Scientist: How does a small helical binder grip a site where hydrophobic side chains and exposed backbone lie among charged groups? The target is ribonuclease P protein component 2 from Methanosarcinales, and the binder has 64 residues and two helices.

Target sequence: MKILPPTLREKKRYLTVEIMKDGRINRDRFLRALQDSIKDLFGDVGLSETGLRLLHFDGTRAVVRCTPKMVWAVRAGIATITQIDGVKVSVRVIGIGGTVRSVMEKYVETGSENMSLQLLK

Starting binder: MSAKERLEEFTPLFNEEADEFLDYYKNKMIESGSEYFKNIYEKLAIKIKKRRQVLRDMMKKIEQ

Computed backbone of the complex, before any changes:
Amino acid sequence: MKILPPTLREKKRYLTVEIMKDGRINRDRFLRALQDSIKDLFGDVGLSETGLRLLHFDGTRAVVRCTPKMVWAVRAGIATITQIDGVKVSVRVIGIGGTVRSVMEKYVETGSENMSLQLLK
Amino acid sequence: MSAKERLEEFTPLFNEEADEFLDYYKNKMIESGSEYFKNIYEKLAIKIKKRRQVLRDMMKKIEQ
Repeated sequence: MKILPPTLREKKRYLTVEIMKDGRINRDRFLRALQDSIKDLFGDVGLSETGLRLLHFDGTRAVVRCTPKMVWAVRAGIATITQIDGVKVSVRVIGIGGTVRSVMEKYVETGSENMSLQLLK
Repeated sequence: MSAKERLEEFTPLFNEEADEFLDYYKNKMIESGSEYFKNIYEKLAIKIKKRRQVLRDMMKKIEQ
């Protein structure tokens, strides 16, 4: 069995986002808002080209996957979300990586712990 | 970090990123000459202005 080239394993990009909100939002509402934001800017074809997939959501952090060429479109869609079902939100990309494990370890598990512990103690 | 301090940190980062988005799609519009990229650029500009207003509103709420 031949091993696939490394470039096939790195054909996706993973974006970690931080969500500041004045209320509660759930996974499906966040995903819908992101899809709608991208669609509003880039159309149905543009959204389809992103290959967008939500891989992690805990209310304050999320990880989304997209194609490398559409990273700028997904970033723009994230940055232009202002509310989700009436809940005011502020969303920013805090990290980008080539594997889900690297972004989870660096920006979800470690960064959240470090920031919270250092600032709250 | 307080909510005020988080918003103060976020706002300049957003403004820098917003300028990058606008430049990127402006260049796409110039390179292609296409109505498609022109429409994206114009929509993005409107949405960035709206986002800046939301950030100002959040800051006002915290300062009260």

Colleague: It must cover the nonpolar surface while leaving polar groups with partners or water. All the structures and binding effects we discuss are predicted by computation, not measured in a laboratory.

Scientist: Take the binder mutation L13->E. In the first helix, L13 only grazes target R92.

Colleague: Predicted affinity is about unchanged, so the start remains the running best. E13 forms a salt bridge with target R92, perhaps too exposed to water to add much.

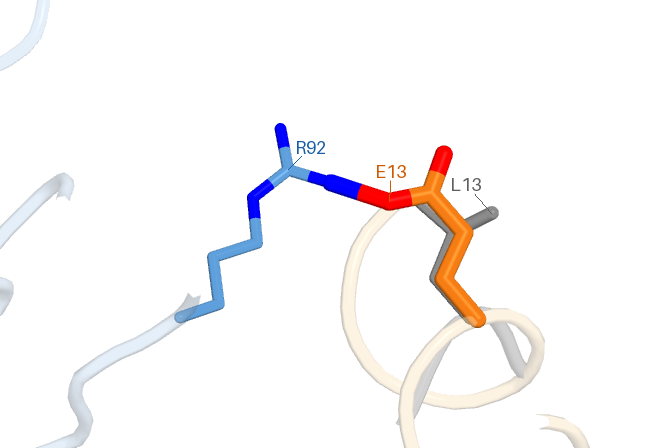
L13->E beside target R92, with the old side chain gray, the new one orange and target residues blue. In every panel, a dashed line is a polar contact in that particular model; the text counts only contacts that most of the models share.

Scientist: What about F10->W? F10 rests on target strand residues M20, V91 and R92.

Colleague: It outperforms the start in silico and becomes the running best. W10 keeps those contacts and adds target E18 and S90, so broader coverage of the strands probably helps in this setting.

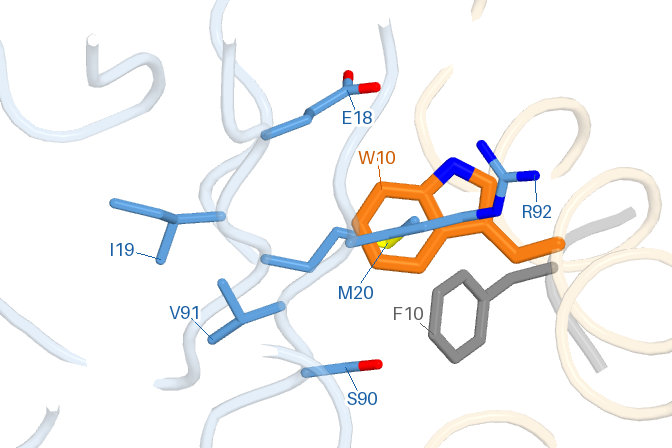
F10->W with target E18, M20, S90, V91 and R92.

Scientist: And L44->I, in the second helix, where leucine meets target L41?

Colleague: The variant ties in silico and is set aside. I44 still meets target L41, suggesting that either hydrophobic shape fits.

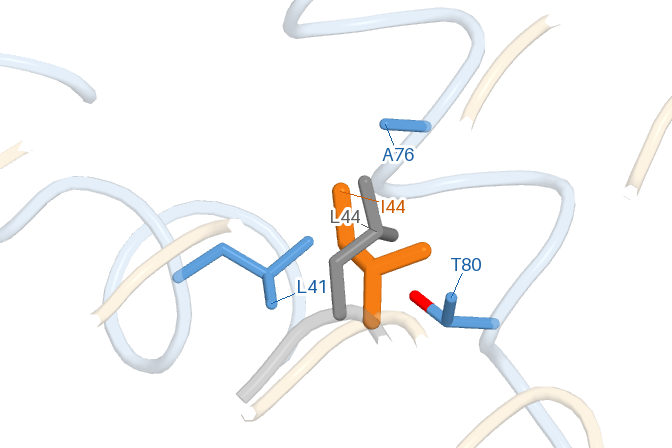
L44->I with target L41, A76 and T80.

Scientist: Consider Y36->H + K47->T + I62->M. Y36 hydrogen-bonds to the backbone of target F42. K47 lies against target D40, L41 and T80, forming a salt bridge with D40. I62 has no steady partner.

Colleague: Together they are expected to reduce affinity sharply and are dropped. No reliable bound arrangement emerges. Lost polar contacts may contribute, but no single mutation can be blamed.

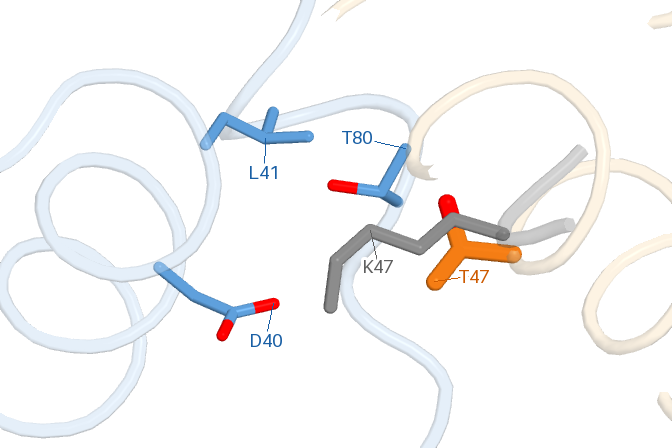
K47->T with target D40, L41 and T80.

Scientist: What does A3->Q do? A3 has no lasting contact with the target.

Colleague: Expected affinity stays level, and A3 remains. Glutamine only brushes target M20 and K21, probably too lightly to matter.

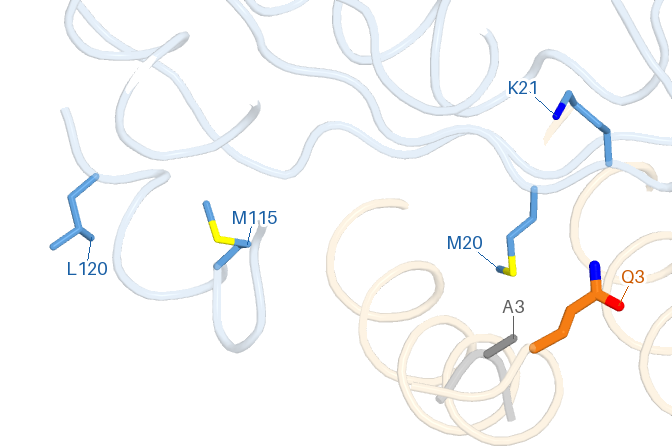
A3->Q with target M20, K21, M115 and L120.

Scientist: How about R6->E + W10->F + Y25->F? R6 pairs with target E18 and E113 and touches M20. W10 covers the strands, and Y25 leans on target F42.

Colleague: This variant greatly underperforms in silico and is discarded, with no dependable complex to inspect. Putting glutamate near the target's acids could cause repulsion, although the variant also undoes the earlier tryptophan gain.

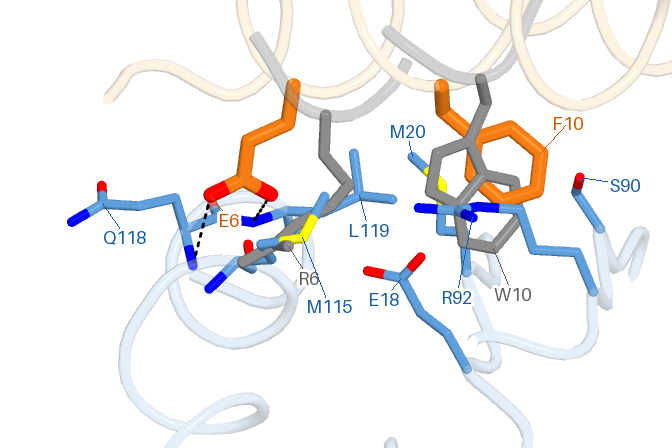
W10->F and R6->E with target residues including E18, M20, S90 and R92.

Scientist: Suppose the leucine against target L41 changes by L44->K.

Colleague: That is expected to reduce affinity greatly, so L44 stays. The binder cannot be placed with confidence. Since isoleucine is tolerated, the likely problem is burying a charge against a hydrophobic patch.

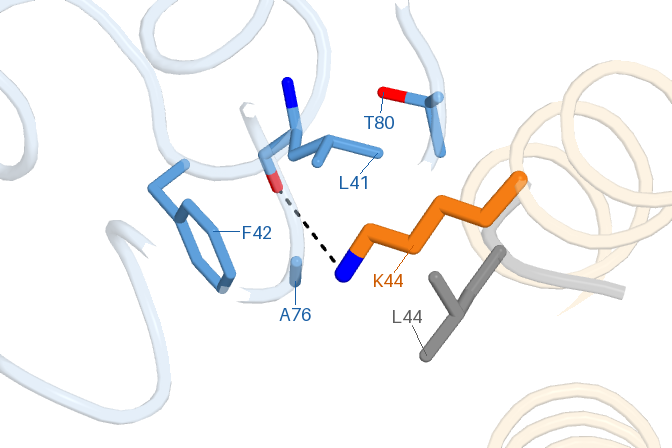
L44->K with target L41, F42, A76 and T80.

Scientist: And M1->N + E20->R + K47->W? M1 makes no stable contact, E20 touches target W72 and pairs with R75, and K47 spans target D40, L41 and T80.

Colleague: It underperforms by a wide margin in silico and is not kept. Its binding geometry is uncertain. Arginine might repel target R75, or tryptophan might crowd the site, but their effects cannot be separated.

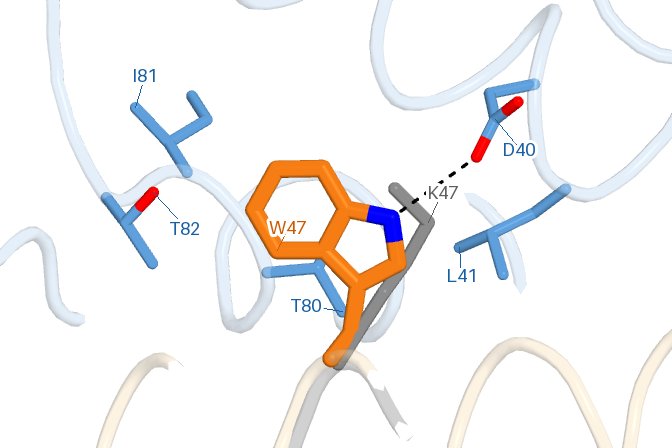
K47->W with target D40, L41, T80, I81 and T82.

Scientist: What of E17->L + Y24->L + K47->A? E17 pairs with target R75, Y24 lies on target W72, and K47 has its bridge to target D40.

Colleague: The combination is expected to reduce affinity steeply and is rejected. Again there is no trustworthy placement. Giving up charge pairing and aromatic packing together may cost too much.

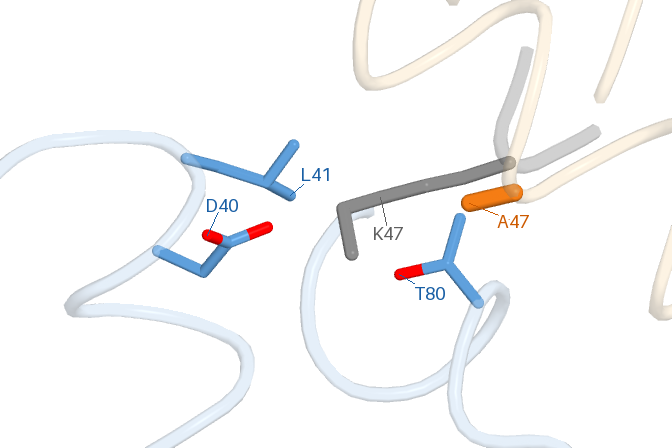
K47->A with target D40, L41 and T80.

Scientist: Take S2->D, in the opening loop, where serine has no regular target contact.

Colleague: It is neutral in silico, and S2 stays. Aspartate finds no partner either, which probably explains the tie.

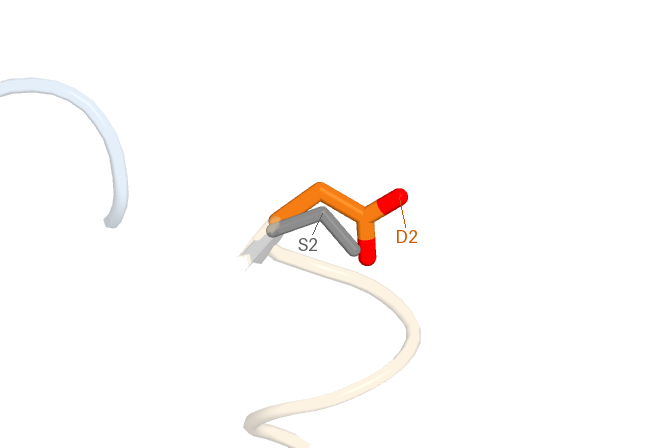
S2->D, with no target residue close enough to draw.

Scientist: What about F21->W? F21 sits against target helix residues W72, R75, A76 and A79.

Colleague: The variant underperforms in silico and is left behind. W21 keeps the other contacts but loses target R75, as does the salt bridge from binder E20. Although binder K43 gains a bridge to target D40, the larger ring seems to disturb the fit around R75.

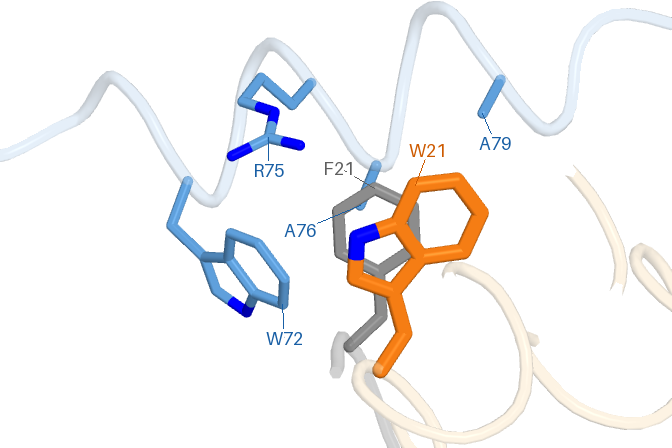
F21->W with target W72, R75, A76 and A79.

Scientist: And L7->Y, where leucine rests on target M20?

Colleague: Predicted affinity hardly moves, so L7 remains. Tyrosine only skims target M20, while binder M58 picks up target K21, possibly an even trade.

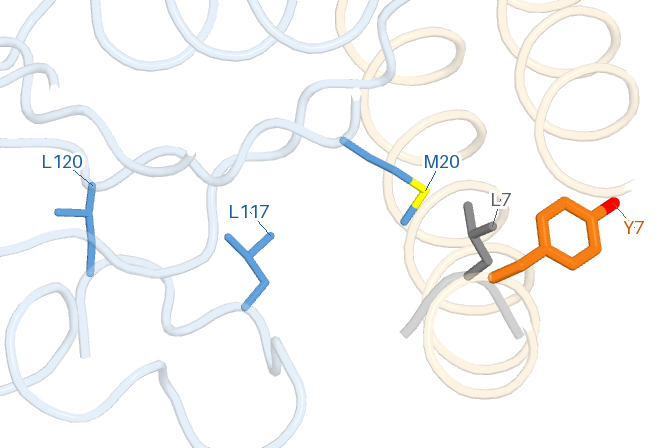
L7->Y with target M20, L117 and L120.

Scientist: How does I62->T fare? I62, near the binder's end, has no consistent partner.

Colleague: It matches the running best in silico without replacing it. Threonine also makes no steady contact, so this position appears peripheral.

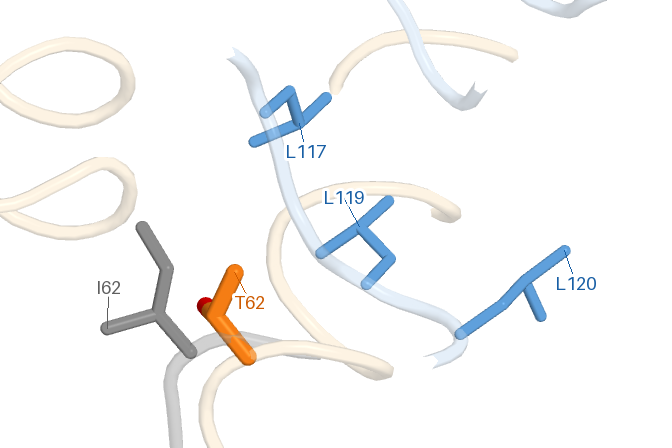
I62->T with target L117, L119 and L120.

Scientist: Consider I48->F. In the second helix, I48 just reaches target T80.

Colleague: This is expected to enhance affinity greatly, and it joins W10 in the running best. F48 settles against target A79 and T80, plausibly filling space that isoleucine leaves open. Binder F14 and R51 also gain packing, though some contacts disappear, including the hydrogen bond from binder Y36.

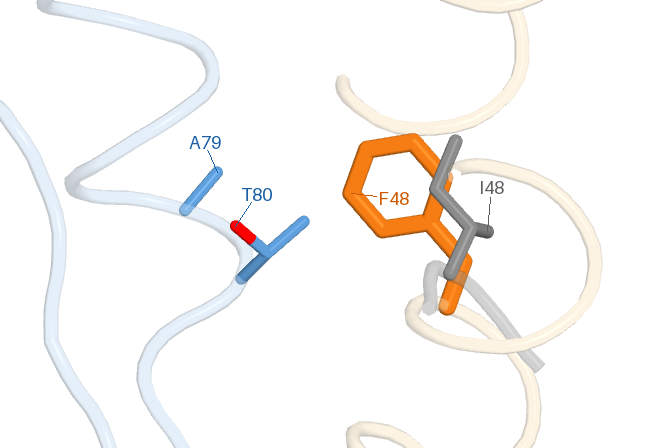
I48->F with target A79 and T80.

Scientist: What about K47->A alone? Here K47 bridges to target D40 and touches L41 and T80.

Colleague: The two designs are comparable in silico, and K47 is retained. Alanine touches only target T80, so the salt bridge looks dispensable, at least with F48 present. That cautions against blaming position 47 for the earlier combined losses.

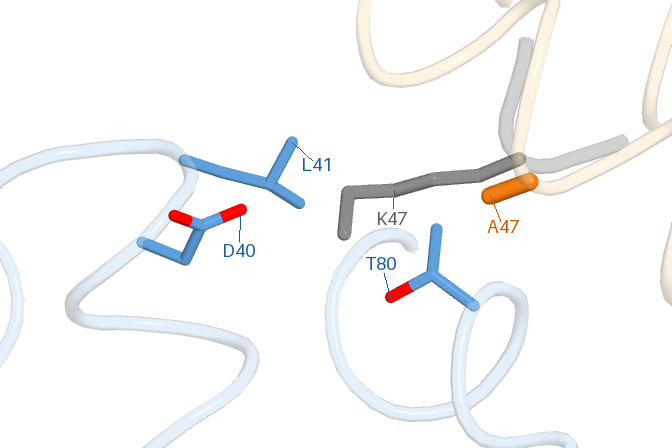
K47->A with target D40, L41 and T80.

Scientist: And A3->T? In this design, A3 lightly touches target M20.

Colleague: No appreciable change in affinity is predicted, and A3 stays. Threonine has no steady contact, so that light touch probably counts for little.

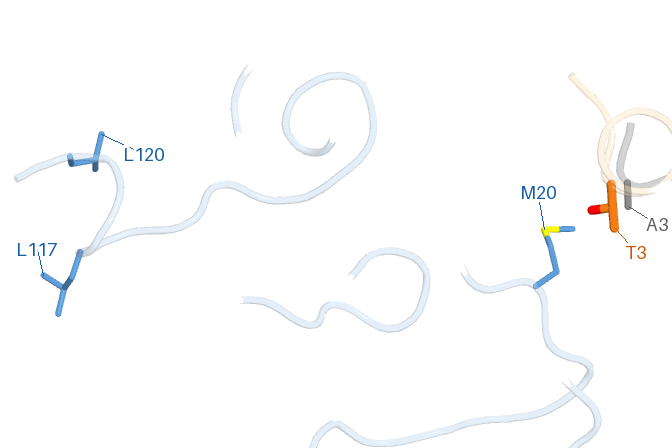
A3->T with target M20, L117 and L120.

Scientist: Take W10->H + E17->M + L55->H. W10 covers target E18, M20 and S90 through R92. E17 now grazes target A79, and L55 grazes target S90.

Colleague: The variant underperforms heavily in silico and is dropped. H10 hydrogen-bonds to target E18 and R92 but packs only against R92. M17 rests on target A79, and H55 scarcely reaches target S90. Binder L13 and F14 lose packing too, so thinner coverage of the strands may explain the combined loss.

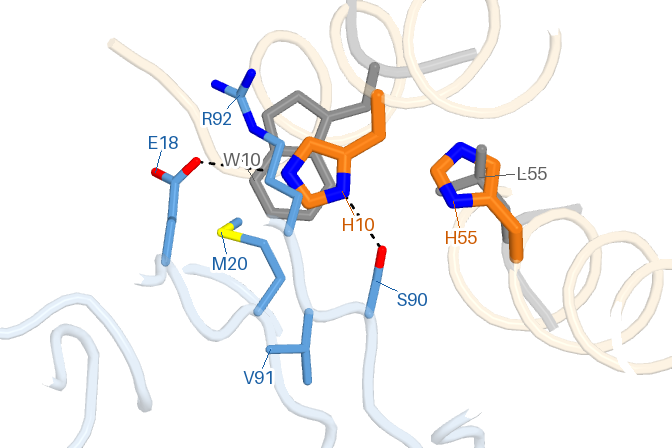
W10->H and L55->H with target E18, M20, S90, V91 and R92.

Scientist: How about W10->Y + F14->A + F21->I? W10 has those same strand contacts, F14 lies on target S90, V91 and R92, and F21 on target W72, R75 and A76.

Colleague: It strongly outperforms the running best in silico, and all three mutations carry forward. Y10 keeps most of the packing and hydrogen-bonds to the target's S90 side chain and the backbone of S90, V91 and R92. A14 hardly reaches target R92, while I21 keeps the partners of F21. Binder E17 and Y25 gain hydrogen bonds to the target backbone at V93 and A73, respectively. Smaller side chains may let the helix seat better, but the credit belongs to the set.

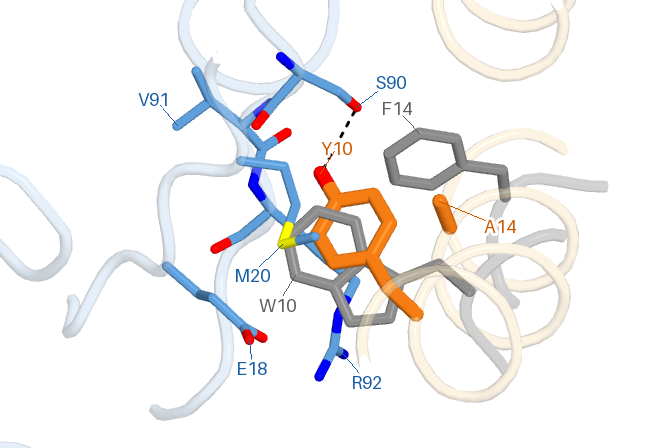
W10->Y and F14->A with target E18, M20, S90, V91 and R92.

Scientist: And Y10->F + Y25->F + V54->T? Both tyrosines make the hydrogen bonds you describe, Y25 also touches target F42 and W72, and V54 meets target T82.

Colleague: Expected affinity is much the same, so the running best stands. Both rings still pack but lose their hydrogen bonds. T54 meets target K88, where binder D57 trades a salt bridge for packing. The hydroxyls seem inessential, though compensation among the mutations is possible.

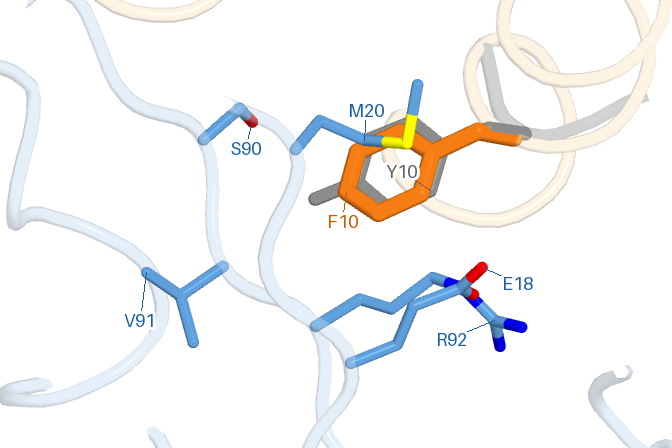
Y10->F with target E18, M20, S90, V91 and R92.

Scientist: Which design ranks highest overall?

Colleague: The one carrying F10->Y + F14->A + F21->I + I48->F relative to the start. It far outperforms the start in silico, with a confidently predicted interface.

Its sequence is: MSAKERLEEYTPLANEEADEILDYYKNKMIESGSEYFKNIYEKLAIKFKKRRQVLRDMMKKIEQ

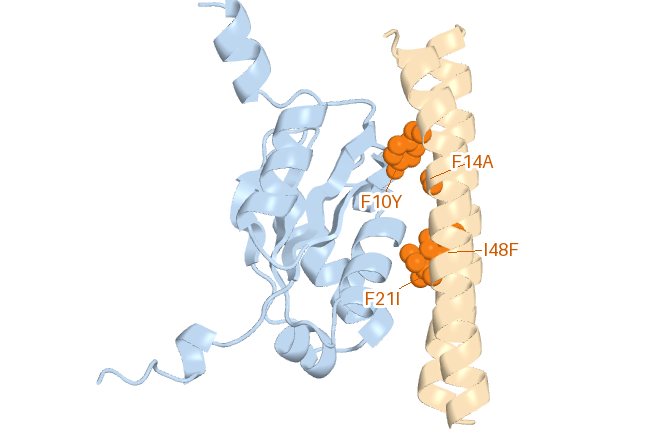
The final complex, with the target pale blue, the binder pale orange and side chains that differ from the start as orange spheres.

Scientist: So what does this target want from a binder?

Colleague: The predictions favor phenylalanine at binder position 48 against target A79 and T80, and leucine or isoleucine at 44 against target L41. Position 10 suits an aromatic ring spread over the target's strands, best seen with alanine at 14 and isoleucine at 21, a combination supported only as a group. Rings at 24 and 25 cover target W72 and F42, binder E20 pairs with target R75, and binder R51 hydrogen-bonds to the target backbone, though no variant isolates their value.

The predictions argue against lysine at 44 and tryptophan at 21. Less directly, they discourage reversing the charges at 6 and 20 or trading the packing at 10 for histidine's hydrogen bonds. The chain ends and the salt bridges at 13 and 47 appear to matter little, so the priority is well-fitted hydrophobic packing.